# How edits reshape a nanobody's interface with UPF0122

The starting design is a 113-residue nanobody that rests all three CDR loops against helices of its target, the UPF0122 protein from Fusobacterium animalis.

Target sequence: MILDKFVEIANLFEIYSSLLSEKQKEYLEDHFENDLSLSEIAKNNNVSRQAIYDNIKRGIALLYDYEDKLKFYQIKKT

Starting nanobody: QVQLQESGGGLVQPGGSLRLSCAASGTIDGMYFAGWYRQAPGKERELVASIDMRSSTSYAESVEGRFTISRDNVKNTLYLQMNSLKPEDTAMYYCRDFLNDSWGQGTQVTVSS

The two are predicted to dock like this:
Amino acid sequence: MILDKFVEIANLFEIYSSLLSEKQKEYLEDHFENDLSLSEIAKNNNVSRQAIYDNIKRGIALLYDYEDKLKFYQIKKT
Amino acid sequence: QVQLQESGGGLVQPGGSLRLSCAASGTIDGMYFAGWYRQAPGKERELVASIDMRSSTSYAESVEGRFTISRDNVKNTLYLQMNSLKPEDTAMYYCRDFLNDSWGQGTQVTVSS
């Protein structure tokens, strides 16, 4: 059940990651694909945890916005 | 940095209802990806309900139709309305903010005749 929601984000990332900024792509990959915590990502990048959180949140929001407009994930599912 | 506090648990008879609350505090601008878990004695913690950024909800089959997850982003609070409660719903209930990777301490729900 929780995995279903993360699978959705992972699929959207696969489809739309090239449209994200380089940092958004890196942080989302670190968190969702490589299982790094926000604190670990922050330490690795010498930035605050809040900065990582904000970037990841914006990245996920962009993935959903792209899907609302383009619907490539919806088409791929069917 | 985000603190989660569950409340609303208690003892209830079968068929009864409870509404759990999870208040978020600290550095918080909303609960955008969140859910409720439960853990009965001797069992693994299981996800029972979730809600995403788009307010799309998902439920475990054992609770679908009886439980309703919702959220109030003004109050930074997550809710679980539990209706038609059964003894097998007895568990410690935890809220989780998936994006902040935060857990609450839990609130006990006991359903017994």
């Amino acid at each position: 059940m929780i995995l279903d929601k993360f699978v959705e984000i992972a699929n959207l990332f696969e489809i739309y990651s090239s449209l994200l900024s380089e940092k958004q792509k890196e942080y989302l990959e670190d968190h969702f694909e490589n299982d790094l915590s926000l604190s670990e990502i922050a330490k690795n990048n010498n930035v605050s945890r809040q900065a990582i959180y904000d970037n990841i949140k914006r990245g996920i929001a962009l993935l959903y916005d792209y899907e609302d407009k383009l619907k490539f994930y919806q088409i791929k599912k069917t | 940095q985000v603190q989660l506090q569950e409340s609303g648990g208690g003892l209830v008879q079968p068929g009864g209802s409870l509404r759990l609350s999870c208040a978020a505090s600290g550095t918080i601008d909303g609960m955008y990806f969140a859910g409720w878990y439960r853990q009965a004695p001797g069992k693994e913690r299981e996800l029972v309900a979730s809600i995403d950024m788009r307010s799309s909800t998902s439920y475990a089959e054992s609770v679908e139709g009886r439980f309703t997850i919702s959220r109030d982003n003004v109050k930074n609070t997550l809710y679980l309305q539990m209706n038609s409660l059964k003894p097998e719903d007895t568990a410690m209930y935890y809220c989780r903010d998936f994006l902040n990777d935060s857990w609450g301490q839990g609130t006990q729900v006991t359903v017994s005749s």

Every complex here is a model, and each binding outcome is a prediction drawn from it, not a measurement. Numbering runs sequentially along each chain, without an antibody scheme.

The binder's Phe33 and Phe98 cover a hydrophobic patch around target Phe6, while its Tyr32, Leu99 and Asn100 lie along the helix bearing target Tyr53 and Lys57. Binder Asp29, Asp52 and Arg54 form salt bridges with target Lys57, Lys5 and Asp68, respectively. Each variant edits the binder and is compared with its parent, the best design so far.

## 1. Tyr59Phe

Tyr59Phe leaves computed binding about level. Neither ring holds a steady contact with the target, so the hydroxyl seems dispensable. Binder Phe33 loses its packing on target Lys5 at no evident cost. The parent stays.

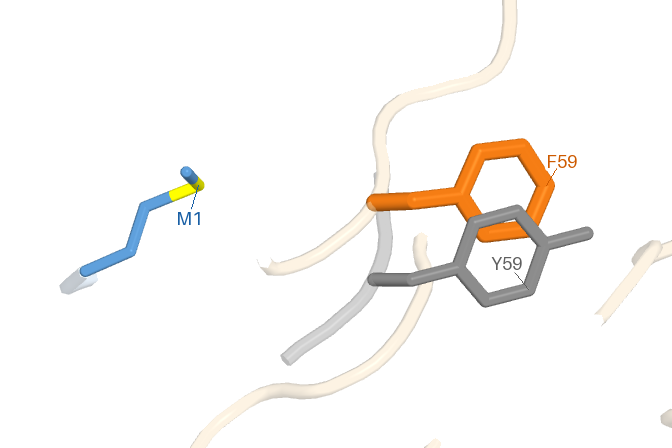
Tyr59Phe with target Met1, showing the old side chain in gray, the new in orange and the target in blue. These views use one predicted model apiece and draw its polar contacts as dashes; some don't hold up in repeat predictions, and the text doesn't count them.

## 2. Thr27Ser

The predicted effect of Thr27Ser is neutral, and the edit is not kept. Both side chains only graze target Gln50 from CDR1, suggesting that threonine's methyl group does little in this pose.

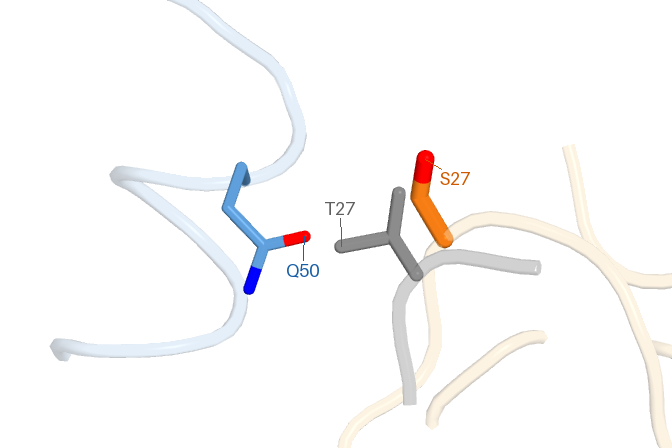
Thr27Ser with target Gln50.

## 3. Asp29Tyr

Asp29Tyr is inferior by the score. The CDR1 aspartate pairs with target Lys57, whereas the tyrosine variant cannot be placed reliably. Trading a small acid for a bulky neutral ring plausibly removes a useful attraction.

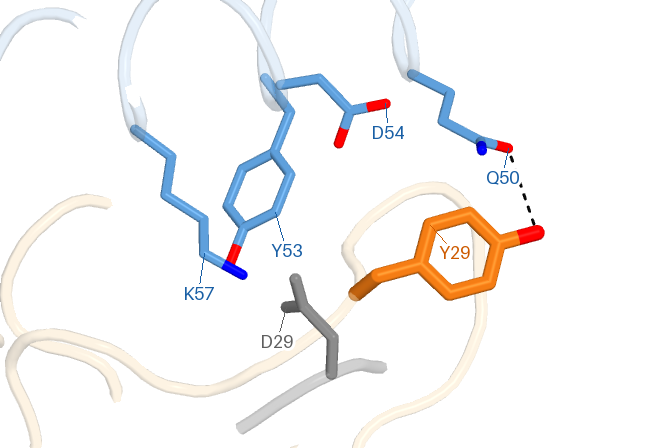
Asp29Tyr with target Gln50, Tyr53, Asp54 and Lys57.

## 4. Asp52Tyr

Computed binding goes down with Asp52Tyr. This CDR2 aspartate bridges to target Lys5 but also sits near the like charge of target Glu8. Tyrosine leaves the pose uncertain, so the salt bridge may be worth more than relief from that repulsion.

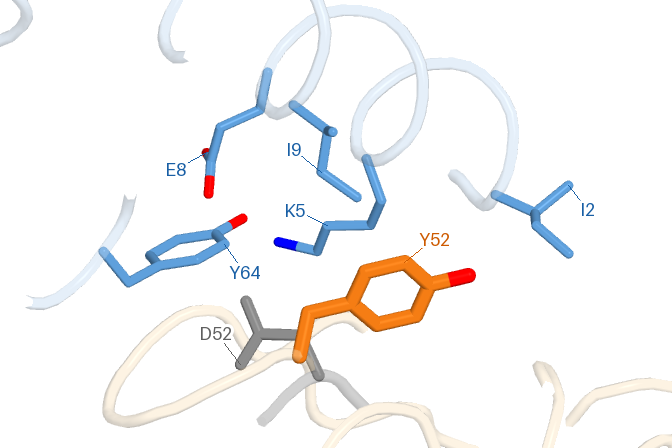
Asp52Tyr with target Lys5, Glu8 and Ile9.

## 5. Arg54His

Arg54His has a negative predicted effect. Arginine lies against target Tyr64 and reaches target Asp68 with its charge. Histidine, shorter and mostly neutral, probably cannot do both, and no dependable pose emerges.

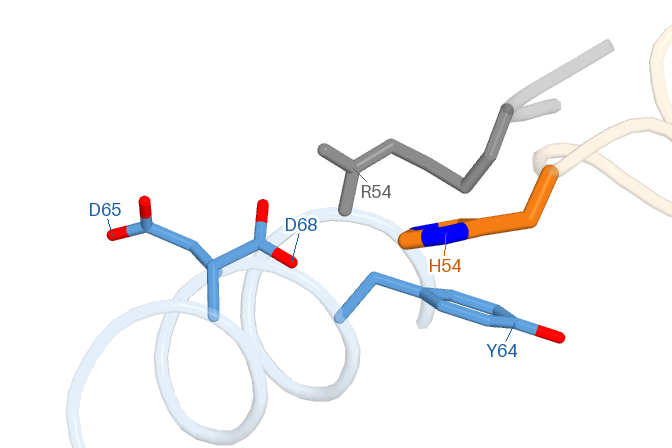
Arg54His with target Tyr64, Asp65 and Asp68.

## 6. Arg54Tyr

By the score, Arg54Tyr is inferior to the parent, and its placement is unresolved. A ring could in principle pack against target Tyr64, but cannot form a salt bridge with target Asp68. Both replacements suggest that arginine's reach and charge matter.

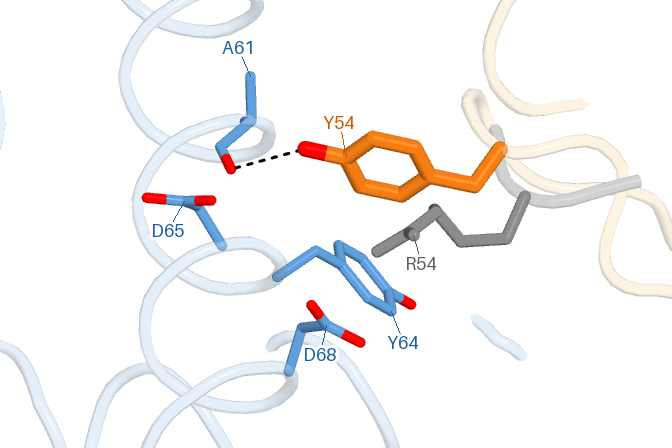
Arg54Tyr with target Ala61, Tyr64, Asp65 and Asp68.

## 7. Ser58Val

With Ser58Val, computed binding goes down. The CDR2 serine only brushes target Lys5, yet the valine variant has no trustworthy pose. The contacts do not explain this loss.

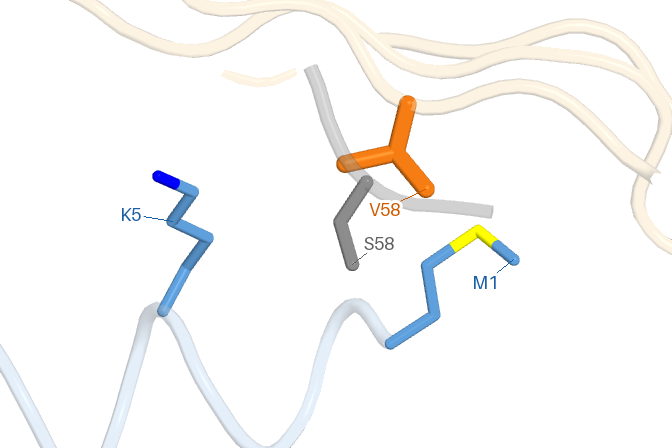
Ser58Val with target Met1 and Lys5.

## 8. Gly26His + Asn100Ala

Gly26His + Asn100Ala is superior by the score and becomes the parent. In CDR1, histidine packs against target Tyr53, where glycine had no stable contact. In CDR3, alanine gives up asparagine's side-chain hydrogen bond to target Arg49, but keeps the backbone bond and the packing on target Tyr53.

The pose shifts: binder Gln3 now hydrogen-bonds to target Arg49, binder Thr27 engages target Tyr53 and Asp54, and binder Asp52 is no longer close to target Glu8. Binder Phe33 leaves target Ile9. Fuller packing around the target tyrosine may explain the gain, but neither edit can be credited alone.

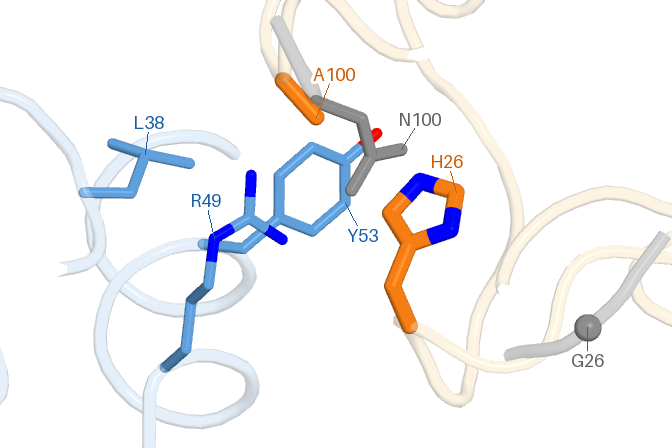
Gly26His + Asn100Ala with target Leu38, Arg49 and Tyr53.

## 9. Met31Tyr + Leu99Val

The predicted effect of Met31Tyr + Leu99Val is negative. Binder position 31 exchanges a faint touch on target Tyr53 for packing on target Ala61. Leucine spans target Tyr53, Ile56, Lys57 and Ile60, while the shorter valine misses both isoleucines. The pose moves, undoing the new contacts of binder Gln3 and Thr27. Lost hydrophobic reach is a plausible cause, though the edits are not separated.

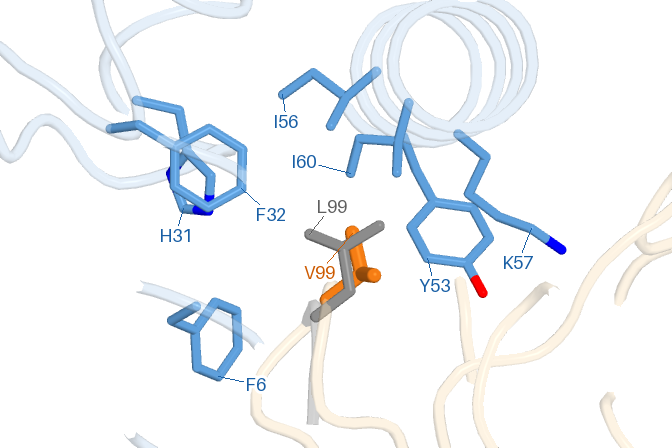
Leu99Val with target Tyr53, Ile56, Lys57 and Ile60.

## 10. Ile28His + Asp29Lys

Ile28His + Asp29Lys sends computed binding down. Histidine packs and hydrogen-bonds with target Asp54, which isoleucine hardly reaches. Lysine keeps a backbone bond to target Lys57 but forfeits aspartate's salt bridges to target Lys57 and Arg58. Binder Phe98 also comes off target Phe6. Placing a positive charge beside two basic residues may outweigh the new contacts.

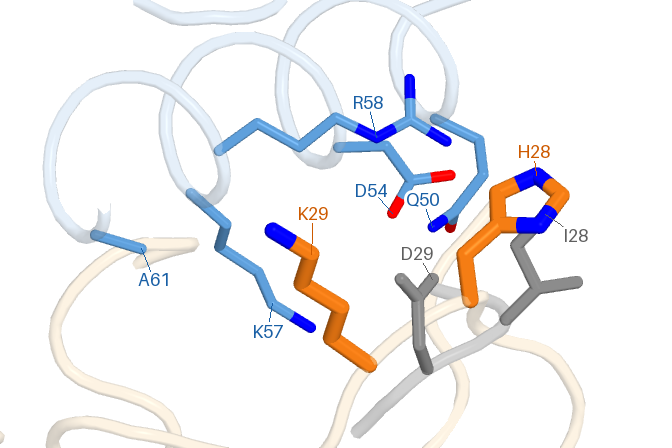
Ile28His + Asp29Lys with target Asp54, Lys57 and Arg58.

## 11. Tyr32Ile

Computed binding goes up with Tyr32Ile, which is carried forward. Both side chains rest on target Lys57 and Ile60, but compact isoleucine may fit their aliphatic surfaces better. CDR1 contacts also change: binder His26 gains a backbone hydrogen bond to target Gln50, while binder Asp29 loses both its bridge to target Lys57 and its proximity to the acidic target Asp54.

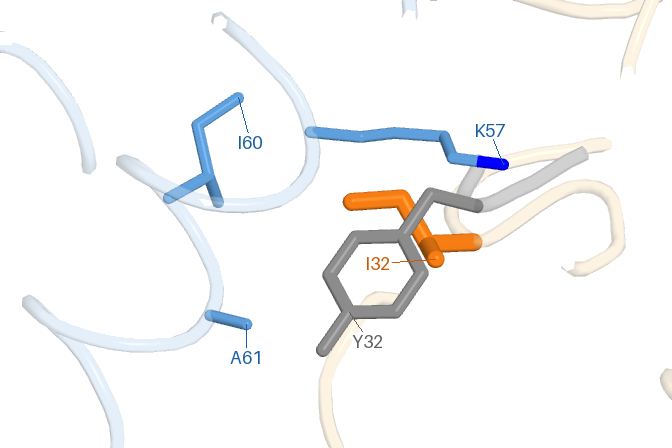
Tyr32Ile with target Lys57, Ile60 and Ala61.

## 12. Asp97Ser

Asp97Ser is far inferior by the score. This CDR3 aspartate both hydrogen-bonds to and packs against target Tyr53. With serine there is no reliable pose, perhaps because a short, neutral side chain cannot maintain that anchor.

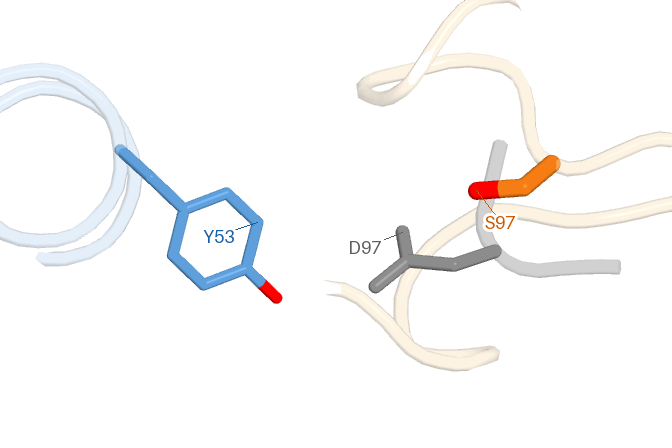
Asp97Ser with target Tyr53.

## 13. Asp29Thr + Asp97Glu

Asp29Thr + Asp97Glu has a strongly negative predicted effect. Threonine hydrogen-bonds to target Lys57, which binder Asp29 now only skims, and glutamate preserves the bond and packing with target Tyr53. These contacts do not account for the drop. Lost charge at 29 or extra length at 97 could be responsible.

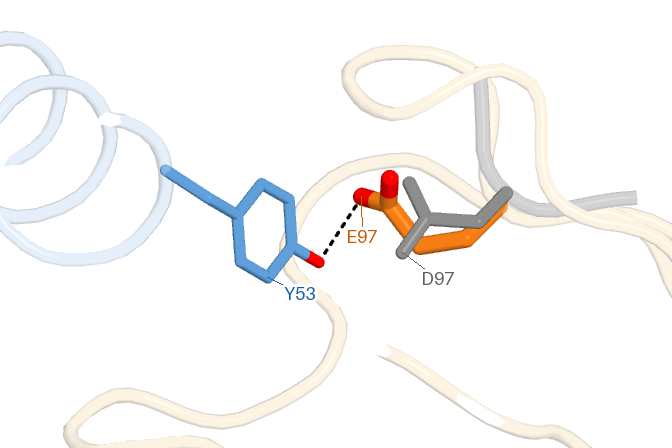
Asp97Glu with target Tyr53.

## 14. Met31Trp

With Met31Trp, computed binding goes down sharply. Methionine lightly touches target Tyr53, while tryptophan finds no steady partner. The pose shifts, adding a salt bridge from binder Asp101 to target Arg49 but breaking CDR1 hydrogen bonds to target Gln50 and Lys57. The bulky ring probably disturbs the loop, which would also fit the earlier variant containing Met31Tyr.

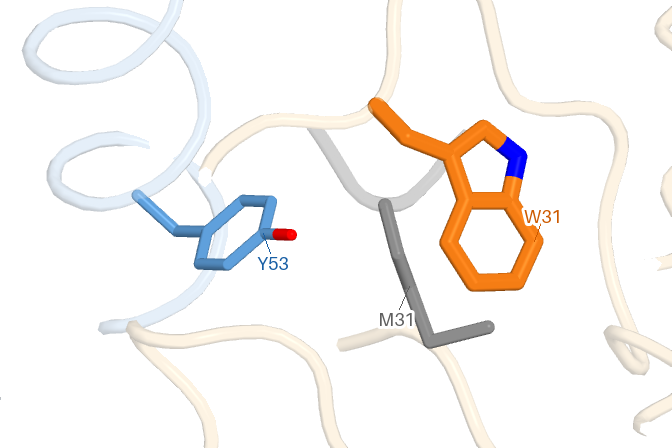
Met31Trp with target Tyr53.

## 15. Thr27Val

The predicted effect of Thr27Val is positive, making this variant the parent. Threonine's hydrogen bond to target Lys57 gives way to valine packing on target Tyr53. The side chains are similar in shape, so swapping hydroxyl for methyl likely suits the neighboring ring. Serine, neutral in the earlier pose, adds no such nonpolar surface.

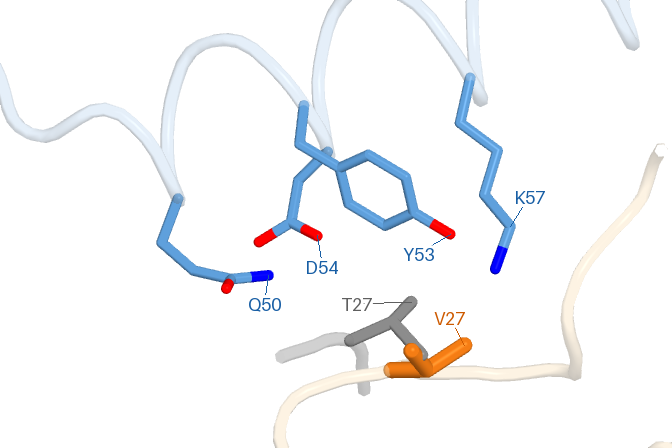
Thr27Val with target Gln50, Tyr53, Asp54 and Lys57.

## 16. Ile28Asp + Ser58Glu

Ile28Asp + Ser58Glu roughly ties the parent by the score and is not kept. Binder position 28 bonds to target Lys57 through its backbone, which either residue can supply. Glutamate just reaches target Met1 and Lys5, where serine has no lasting contact. A new backbone bond from binder Val2 to target Gln50 brings no evident benefit.

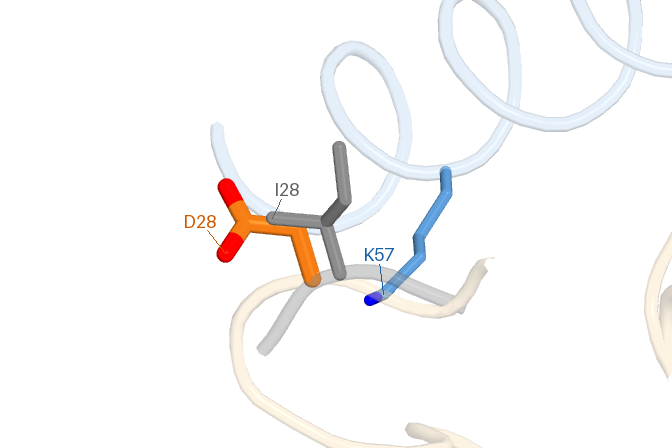
Ile28Asp with target Lys57.

## 17. Ser58Glu

Ser58Glu alone leaves computed binding essentially unchanged, so the parent stays. Glutamate again only grazes target Met1 and Lys5, forming no salt bridge. This suggests that Ile28Asp is close to neutral too.

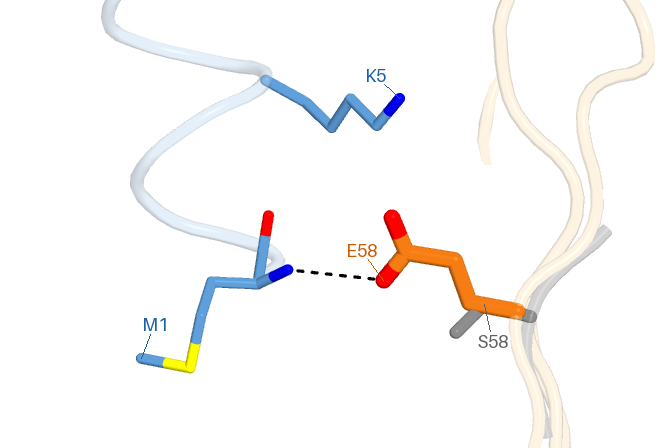
Ser58Glu with target Met1 and Lys5.

## 18. Asp29Leu + Gly30Phe

By the score, Asp29Leu + Gly30Phe is far inferior. Leucine packs on target Tyr53 in place of aspartate's faint contact with target Lys57, and the backbone bond from binder position 30 makes the same switch. Backbone bonds from binder Gln1 and His26 to target Gln50 disappear, as does that from binder Ile28 to target Lys57. The loop may need glycine's flexibility, aspartate's charge or both.

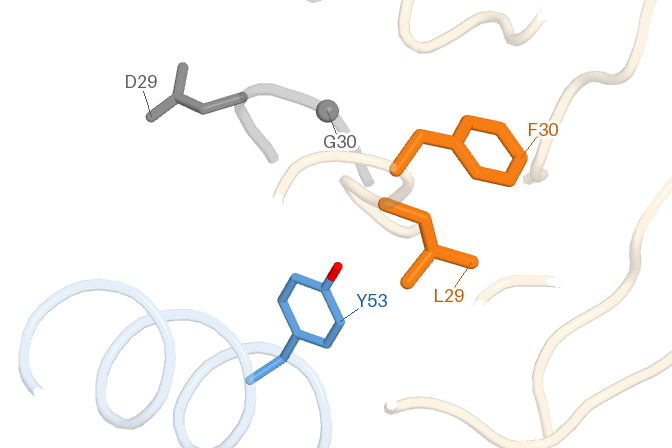
Asp29Leu + Gly30Phe with target Tyr53, the old binder overlaid on the new pose.

## What this target wants from a binder

The best design is variant 15, carrying Gly26His + Thr27Val + Tyr32Ile + Asn100Ala. It is far superior to the start by the score, and its interface is modeled with confidence.

Final nanobody: QVQLQESGGGLVQPGGSLRLSCAASHVIDGMIFAGWYRQAPGKERELVASIDMRSSTSYAESVEGRFTISRDNVKNTLYLQMNSLKPEDTAMYYCRDFLADSWGQGTQVTVSS

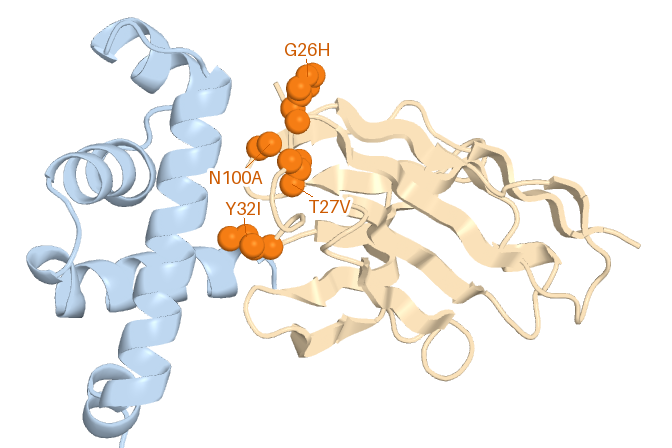
The final complex, with the target pale blue, the binder pale orange and side chains that differ from the start as orange spheres.

The predictions favor aliphatic packing along the target helix from Tyr53 to Ile60. Binder Val27, Leu99 and Ala100 gather around target Tyr53, with binder Asp97 supplying a hydrogen bond, while binder Ile32 and Leu99 cover target Lys57 and Ile60. Backbone bonds tie binder His26 to target Gln50, binder Ile28 and Gly30 to target Lys57, and binder Ala100 to target Arg49.

Elsewhere, the favored design keeps its aromatic Phe33 and Phe98 on the patch around target Ile2. It also retains an acid at binder position 52 for target Lys5 and arginine at 54 for target Tyr64 and Asp68.

The predictions argue against breaking those salt bridges, putting large rings at binder position 31 or using valine at 58. Every variant replacing binder Asp29, Gly30, Asp97 or Leu99 also loses computed binding, though much of that evidence comes from paired edits.